Binder design against a Bacteroidaceae DUF4907 domain-containing protein

Target sequence: MKQTHQASTGILLLMSLCLCFCTGRKMQDRQQLFTCSPFPTAQGYGYVILQGSDTLIYQPFIPAIGGRRTFPTETQAKNTGQLVVQKLSEGKSPTLTREEVQNCLNKNSH

Starting minibinder: QMAEFAESLGGKQMPILRLGNTLYYTMVDEENNPEILGAVRVENGEIVDQREYSREEEEEVWKEVMEEIRSR

Predicted starting complex, target first:
Amino acid sequence: MKQTHQASTGILLLMSLCLCFCTGRKMQDRQQLFTCSPFPTAQGYGYVILQGSDTLIYQPFIPAIGGRRTFPTETQAKNTGQLVVQKLSEGKSPTLTREEVQNCLNKNSH
Amino acid sequence: QMAEFAESLGGKQMPILRLGNTLYYTMVDEENNPEILGAVRVENGEIVDQREYSREEEEEVWKEVMEEIRSR
């Protein structure tokens, strides 16, 4: 049976291609590099969005609702920043509407 | 640097996004309620350039910003 020699050659080629695909994983890992870290301020909380080790977004105030209001809780800041992370992962602008912010602040109501 | 700039914008801004020496920001205009996309370039802790973008420019600018983010 001669399939053994043929299969060995094909397997080696396939393994080489798989190794190339493994190196391509870095493109997918970029989406996993966005993180949200809430941080305390003097009046409440804000959030920071990182890309890897780089600070990408700094948001010390509640966005879109006017004034210098801060998030009352760490959880609200984190939930809002996680929406920004989601938008970034989808290739969208990190801008939030007033409705989006209100929904994040009122998450417990739903 | 980003903290100082965010404080200078007050409560009108949405988010401060940094790419290299450039800080991108949006402003909610309470009277008109449109988003205003702006950018400042900072060198040695000083703003050395600042501009605002038209709504037509805004879409292209965000596209370029998101491409840069995705490439890094």

Nothing was measured in a laboratory: all structures were computed, and each effect was judged from a predicted interface.

Design 1. Q13E/I16R/S71V/R72K was predicted to make binding far worse, and the variant could not be placed reliably on the target. The binder's I16 had sat in its first strand, hydrogen bonding backbone to backbone with target Y58, while the other three positions made little or no contact. Arginine may have disturbed that pairing, but its effect was not isolated.

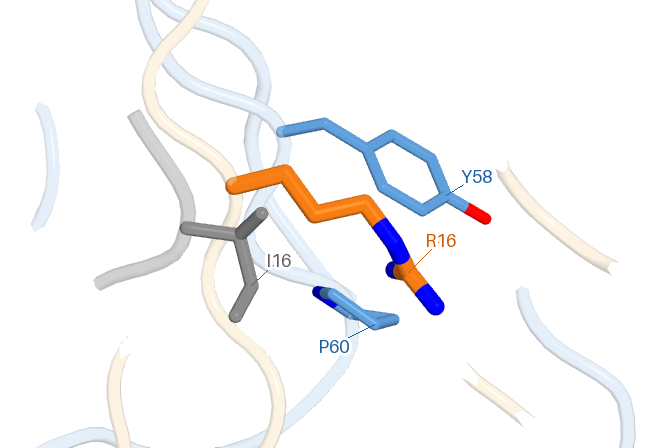
I16R near target Y58 and P60, with the old side chain gray, the new one orange and target residues blue. Throughout, dashed lines are the polar contacts of just the one model drawn; the description keeps to bonds found in a majority of the models.

Design 2. With E7Q/Q13E/R18E/R72F, the running best was expected to remain by far the better binder, and no dependable complex emerged. E7, in the binder's first helix, had formed a salt bridge with target R68, and R18 had paired with the backbone of target L56. All four substitutions altered charge, so none could be singled out.

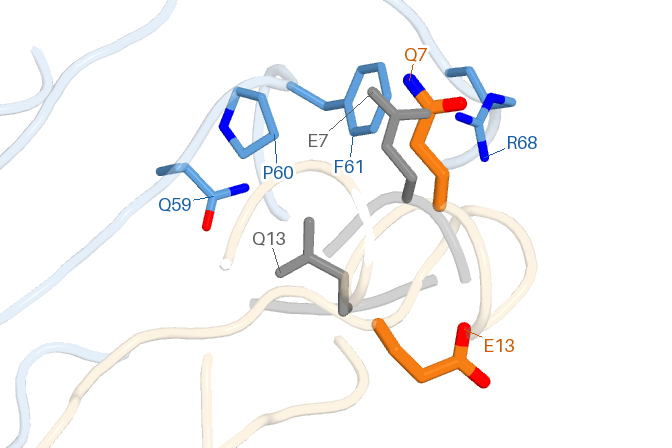
Q13E and E7Q near target Q59, P60, F61 and R68, with the variant laid onto the earlier pose.

Design 3. Predicted binding by the I16M/E35D/W62Y/M66Q variant trailed far behind that of the running best, and its placement was uncertain. In the binder's second helix, W62 had rested on target S93 and P94, and M66 on target L88, G91 and K92. A smaller ring and a polar amide may have covered this surface poorly.

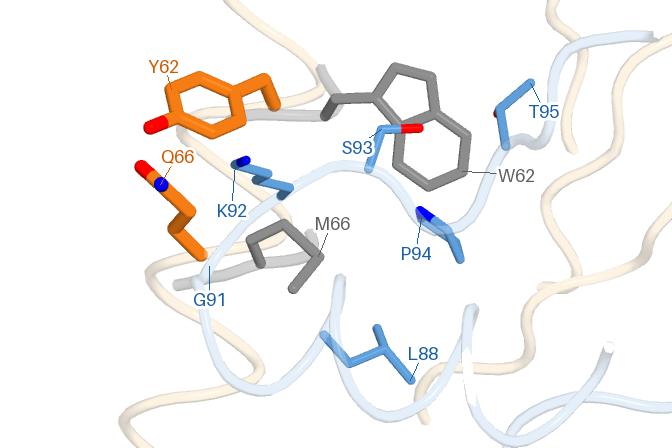
M66Q and W62Y near target L88 and G91 through T95, with the variant laid onto the earlier pose.

Design 4. A6V/E35K/I69H/R72L made the binder far weaker in prediction, with no trustworthy binding geometry. Binder A6 had fitted against target Y58 and P60, and binder I69 against target F34 and L56. Added bulk at the first site or polarity at the second could have been responsible.

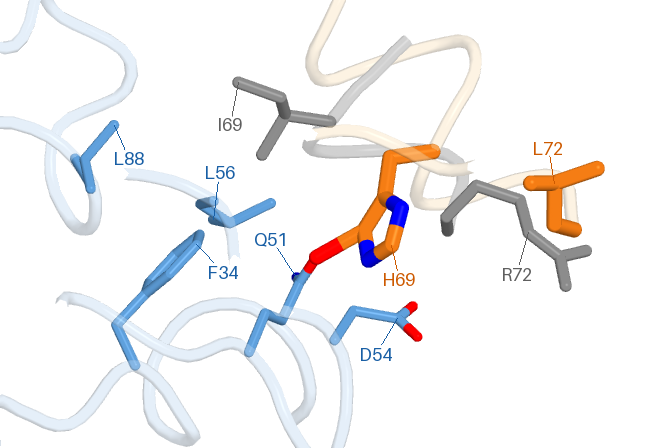
I69H and R72L near target F34, Q51, D54, L56 and L88.

Design 5. With E30K, the running best was roughly matched in predicted binding. Neither side chain at this binder loop position kept a lasting contact with the target, which probably explained why the charge reversal was tolerated. Elsewhere, the backbone hydrogen bond between binder E7 and target R68 disappeared without evident cost.

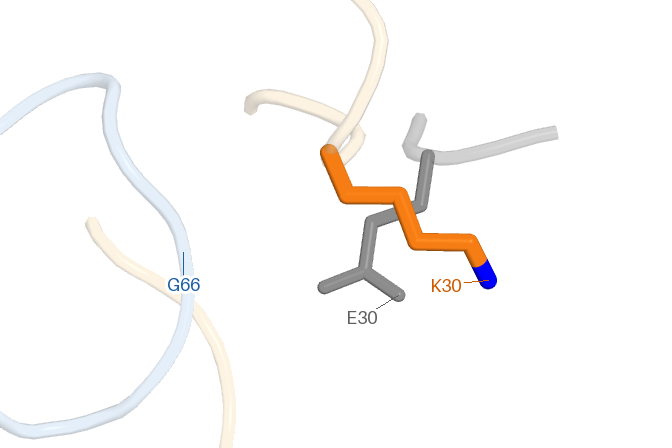
E30K near target G66.

Design 6. Modelled binding by the E7L variant resembled that of the running best. Leucine gave up the salt bridge to target R68, kept the backbone hydrogen bond and leaned against target F61. Either the charge pair contributed little or the nonpolar contact replaced it.

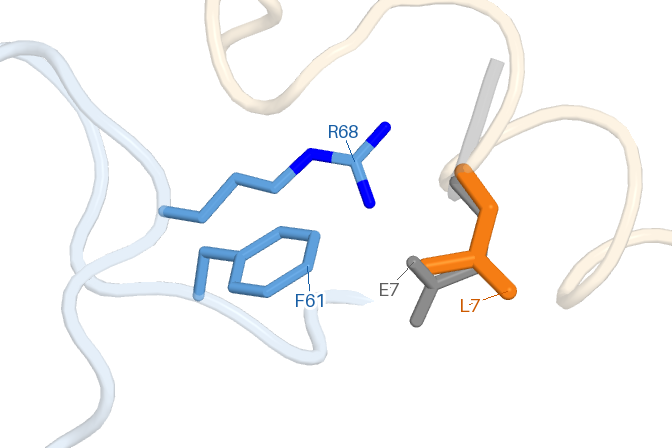
E7L near target F61 and R68.

Design 7. I16Q/R18L/E35Q/R70D was predicted to weaken binding, and the variant had no reliable placement. Binder I16 and R18 had supplied the backbone pairing with target Y58 and L56. Such bonds need no particular side chain, but glutamine favors strands less than isoleucine does, which may have contributed. The starting sequence remained the running best.

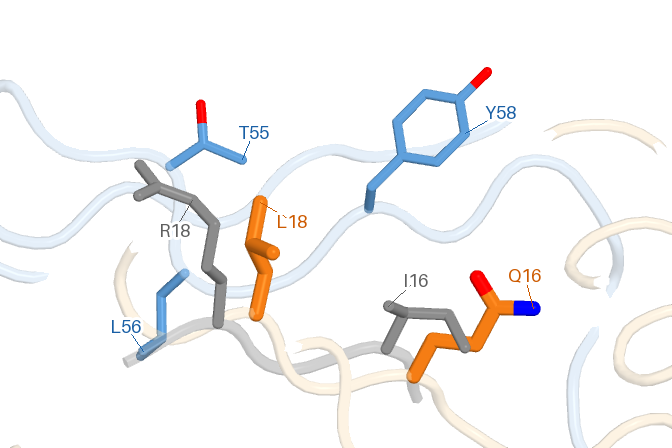
I16Q and R18L near target T55, L56 and Y58.

Design 8. With P15M, the running best was outperformed in predicted binding, and the substitution was carried forward. Methionine lay against target I57 and P94 as proline had, while binder E7 lost its backbone hydrogen bond to target R68, so the contacts did not explain the gain. A longer, flexible side chain may have filled the site better, or removing proline may have relaxed the binder's first strand.

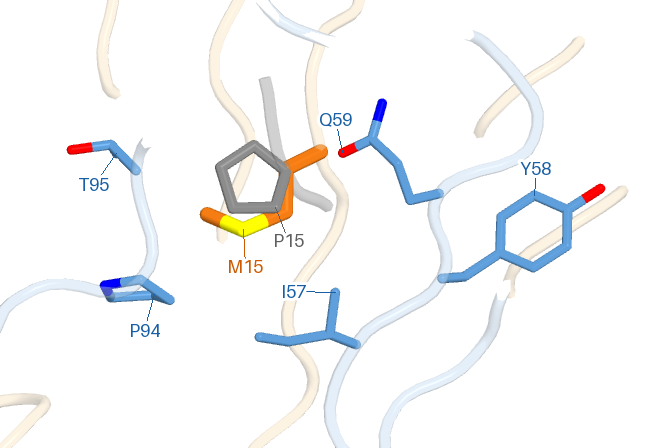
P15M near target I57, Y58, Q59, P94 and T95.

Design 9. Computed binding by the A3F/G10L/L17P/V28M variant fell far below that of the running best, and no credible complex formed. Binder L17 had covered target L56 and I57 from between the two paired strand positions. Proline lacks an amide hydrogen and distorts strands, making it a likely cause, although binder A3, beside target Y58, and binder G10, bonded to target R68, also gained bulk.

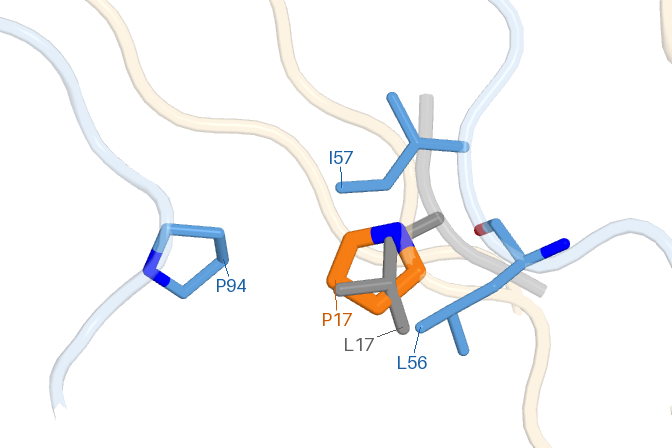
L17P near target L56, I57 and P94.

Design 10. A6L/E7I/G10A/I16V lowered predicted binding. Binder positions 2, 3 and 6 all lost contact with target Y58, and V16 kept its backbone bond to that tyrosine but no longer packed against it. The binder's hydrogen bond and salt bridge to target R68 also went. Leucine may have been too large for position 6, displacing the first helix.

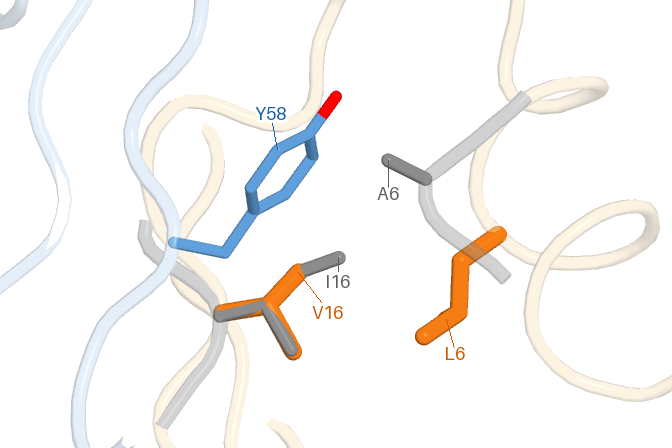
I16V and A6L near target Y58.

Design 11. With G11H, the running best was expected to be about equalled as a binder. Glycine in this binder loop had only grazed target R68, whereas histidine settled against it. The added contact brought no clear benefit and was not kept.

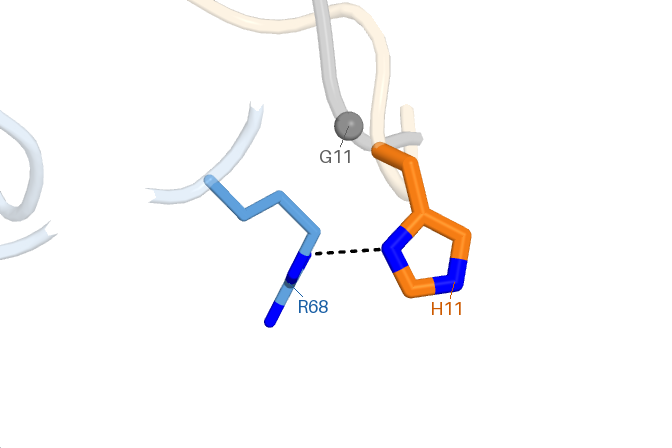
G11H near target R68.

Design 12. Predicted binding by the E7N variant was similar to that of the running best. Asparagine lost the salt bridge to target R68 and made no lasting contact in its place. Together with E7L, this suggested that the charge pair was dispensable.

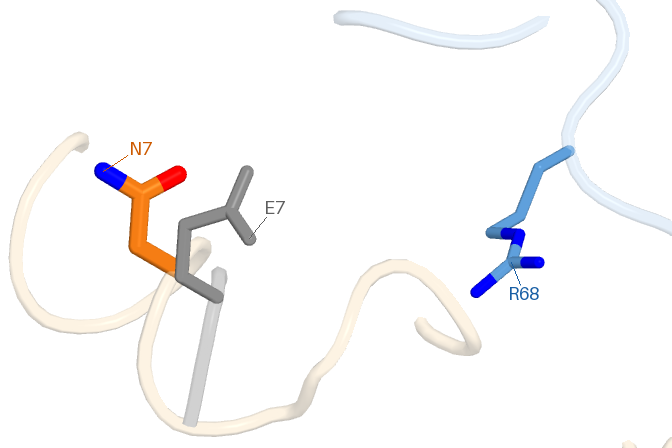
E7N near target R68.

Design 13. A3P/Q13N/M14P/V28L improved predicted binding, and all four substitutions were carried forward. Binder N13 kept glutamine's contact with target F61 and added hydrogen bonds to the backbone of target I62, I65 and G67. Binder P14 retained the backbone bond to target Q59 and shifted its packing from target P63 to F61. Binder L28 newly reached target A64, while binder P3 stayed on target Y58. The shorter amide plausibly suited the target loop's backbone, and proline may have stiffened the binder's loop, but no substitution was tested alone.

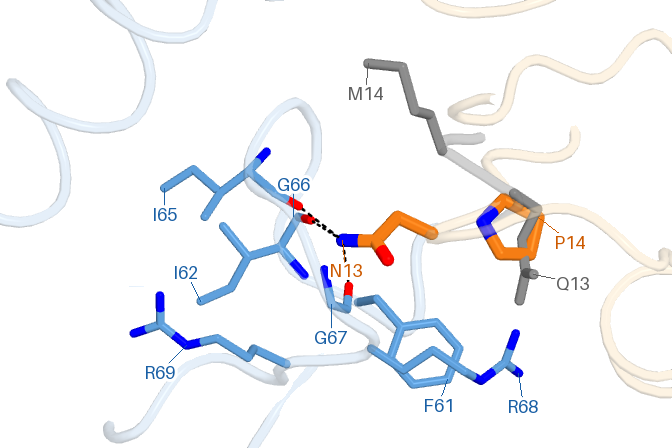
Q13N and M14P near target F61, I62 and I65 through R69.

Design 14. With K12E, the running best remained much the stronger predicted binder. Lysine in this binder loop had made no lasting target contact, and glutamate only brushed target G66 and G67, yet the whole binder shifted. Its M2 and P3 left target Y58, while its L28 and N32 met target T97. The local contacts did not explain the move, though the charge reversal may have reshaped the loop holding N13.

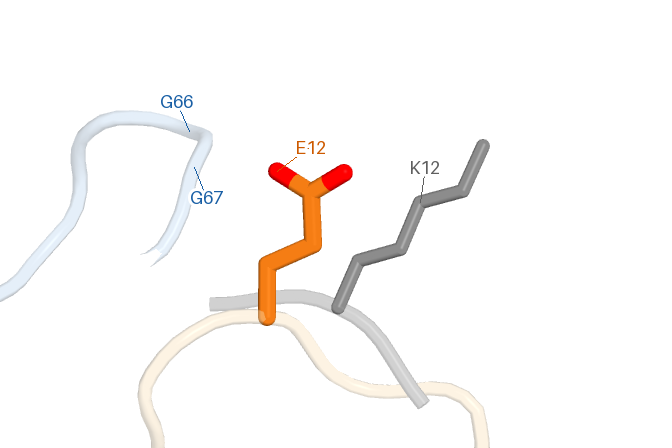
K12E near target G66 and G67, with the old binder laid onto the new pose.

Design 15. Modelled binding by the P14R/L17F/L19A/I69M variant lagged far behind that of the running best. Binder R14 lost proline's bond to target Q59 and its packing on target F61, and neighboring N13 let go of target F61, I62 and I65. Binder F17 still covered target L56 and I57, but binder M69 no longer reached target F34, and A19 lost a marginal contact. A loosened binder loop and poorer packing by the second helix could both have contributed.

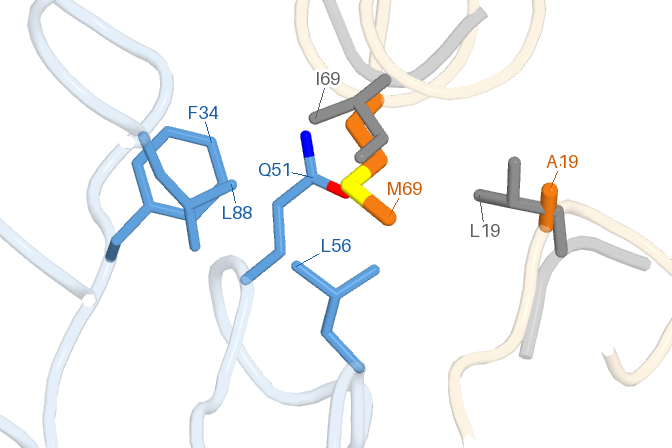
I69M and L19A near target F34, Q51, L56 and L88.

Design 16. I16S/L28K/E35M/R70I was predicted to make binding far worse. Binder S16 kept the backbone bond to target Y58 but lost the packing, binder K28 left target A64, and binder N13 came off target F61. New contacts from binder M35 to target T95 and binder I70 to target Q32 did not compensate, suggesting that the lost packing mattered more.

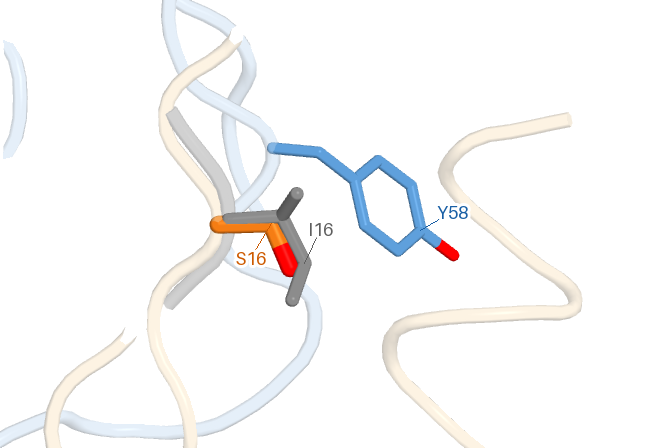
I16S near target Y58.

Design 13 was the best overall, combining A3P/Q13N/M14P/P15M/V28L. Its interface was modelled with confidence, and its predicted binding was far better than that of the start.

Final minibinder: QMPEFAESLGGKNPMILRLGNTLYYTMLDEENNPEILGAVRVENGEIVDQREYSREEEEEVWKEVMEEIRSR

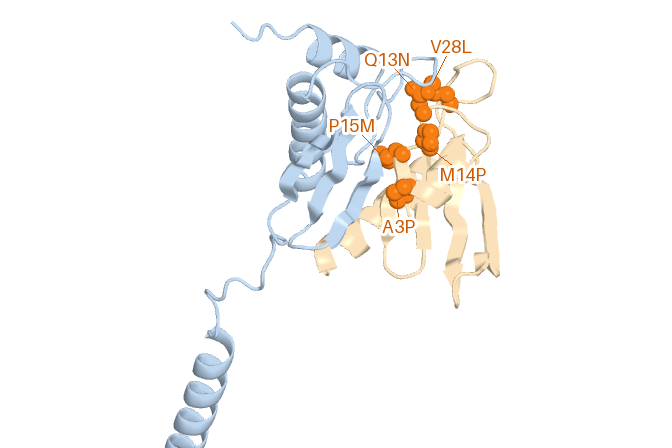
The final complex, with the target pale blue, the binder pale orange and side chains that differ from the start as orange spheres.

The predictions favored a binder strand paired through positions 16 and 18 with target Y58 and L56, with nonpolar side chains alongside: methionine at 15 and leucine at 17 on target I57, and isoleucine at 16 on target Y58. Every design replacing I16 fared worse, though always with other substitutions present. Binder M2 and compact residues at 3 and 6 completed the cover of target Y58.

At the target's F61 to G67 loop, the favored arrangement was binder N13 bonding to the backbone, with P14 and L28 packing nearby. The binder's second helix supplied large hydrophobic side chains: W62 on target S93 to T95, M66 on target L88, G91 and K92, and I69 on target F34 and L56.

Binder positions 7, 11 and 30 tolerated change, and contacts with target R68 appeared to offer little. The predictions argued against glutamate at binder position 12 and, less directly, against proline within the paired strand, bulk at 6 and polar residues at the hydrophobic contacts.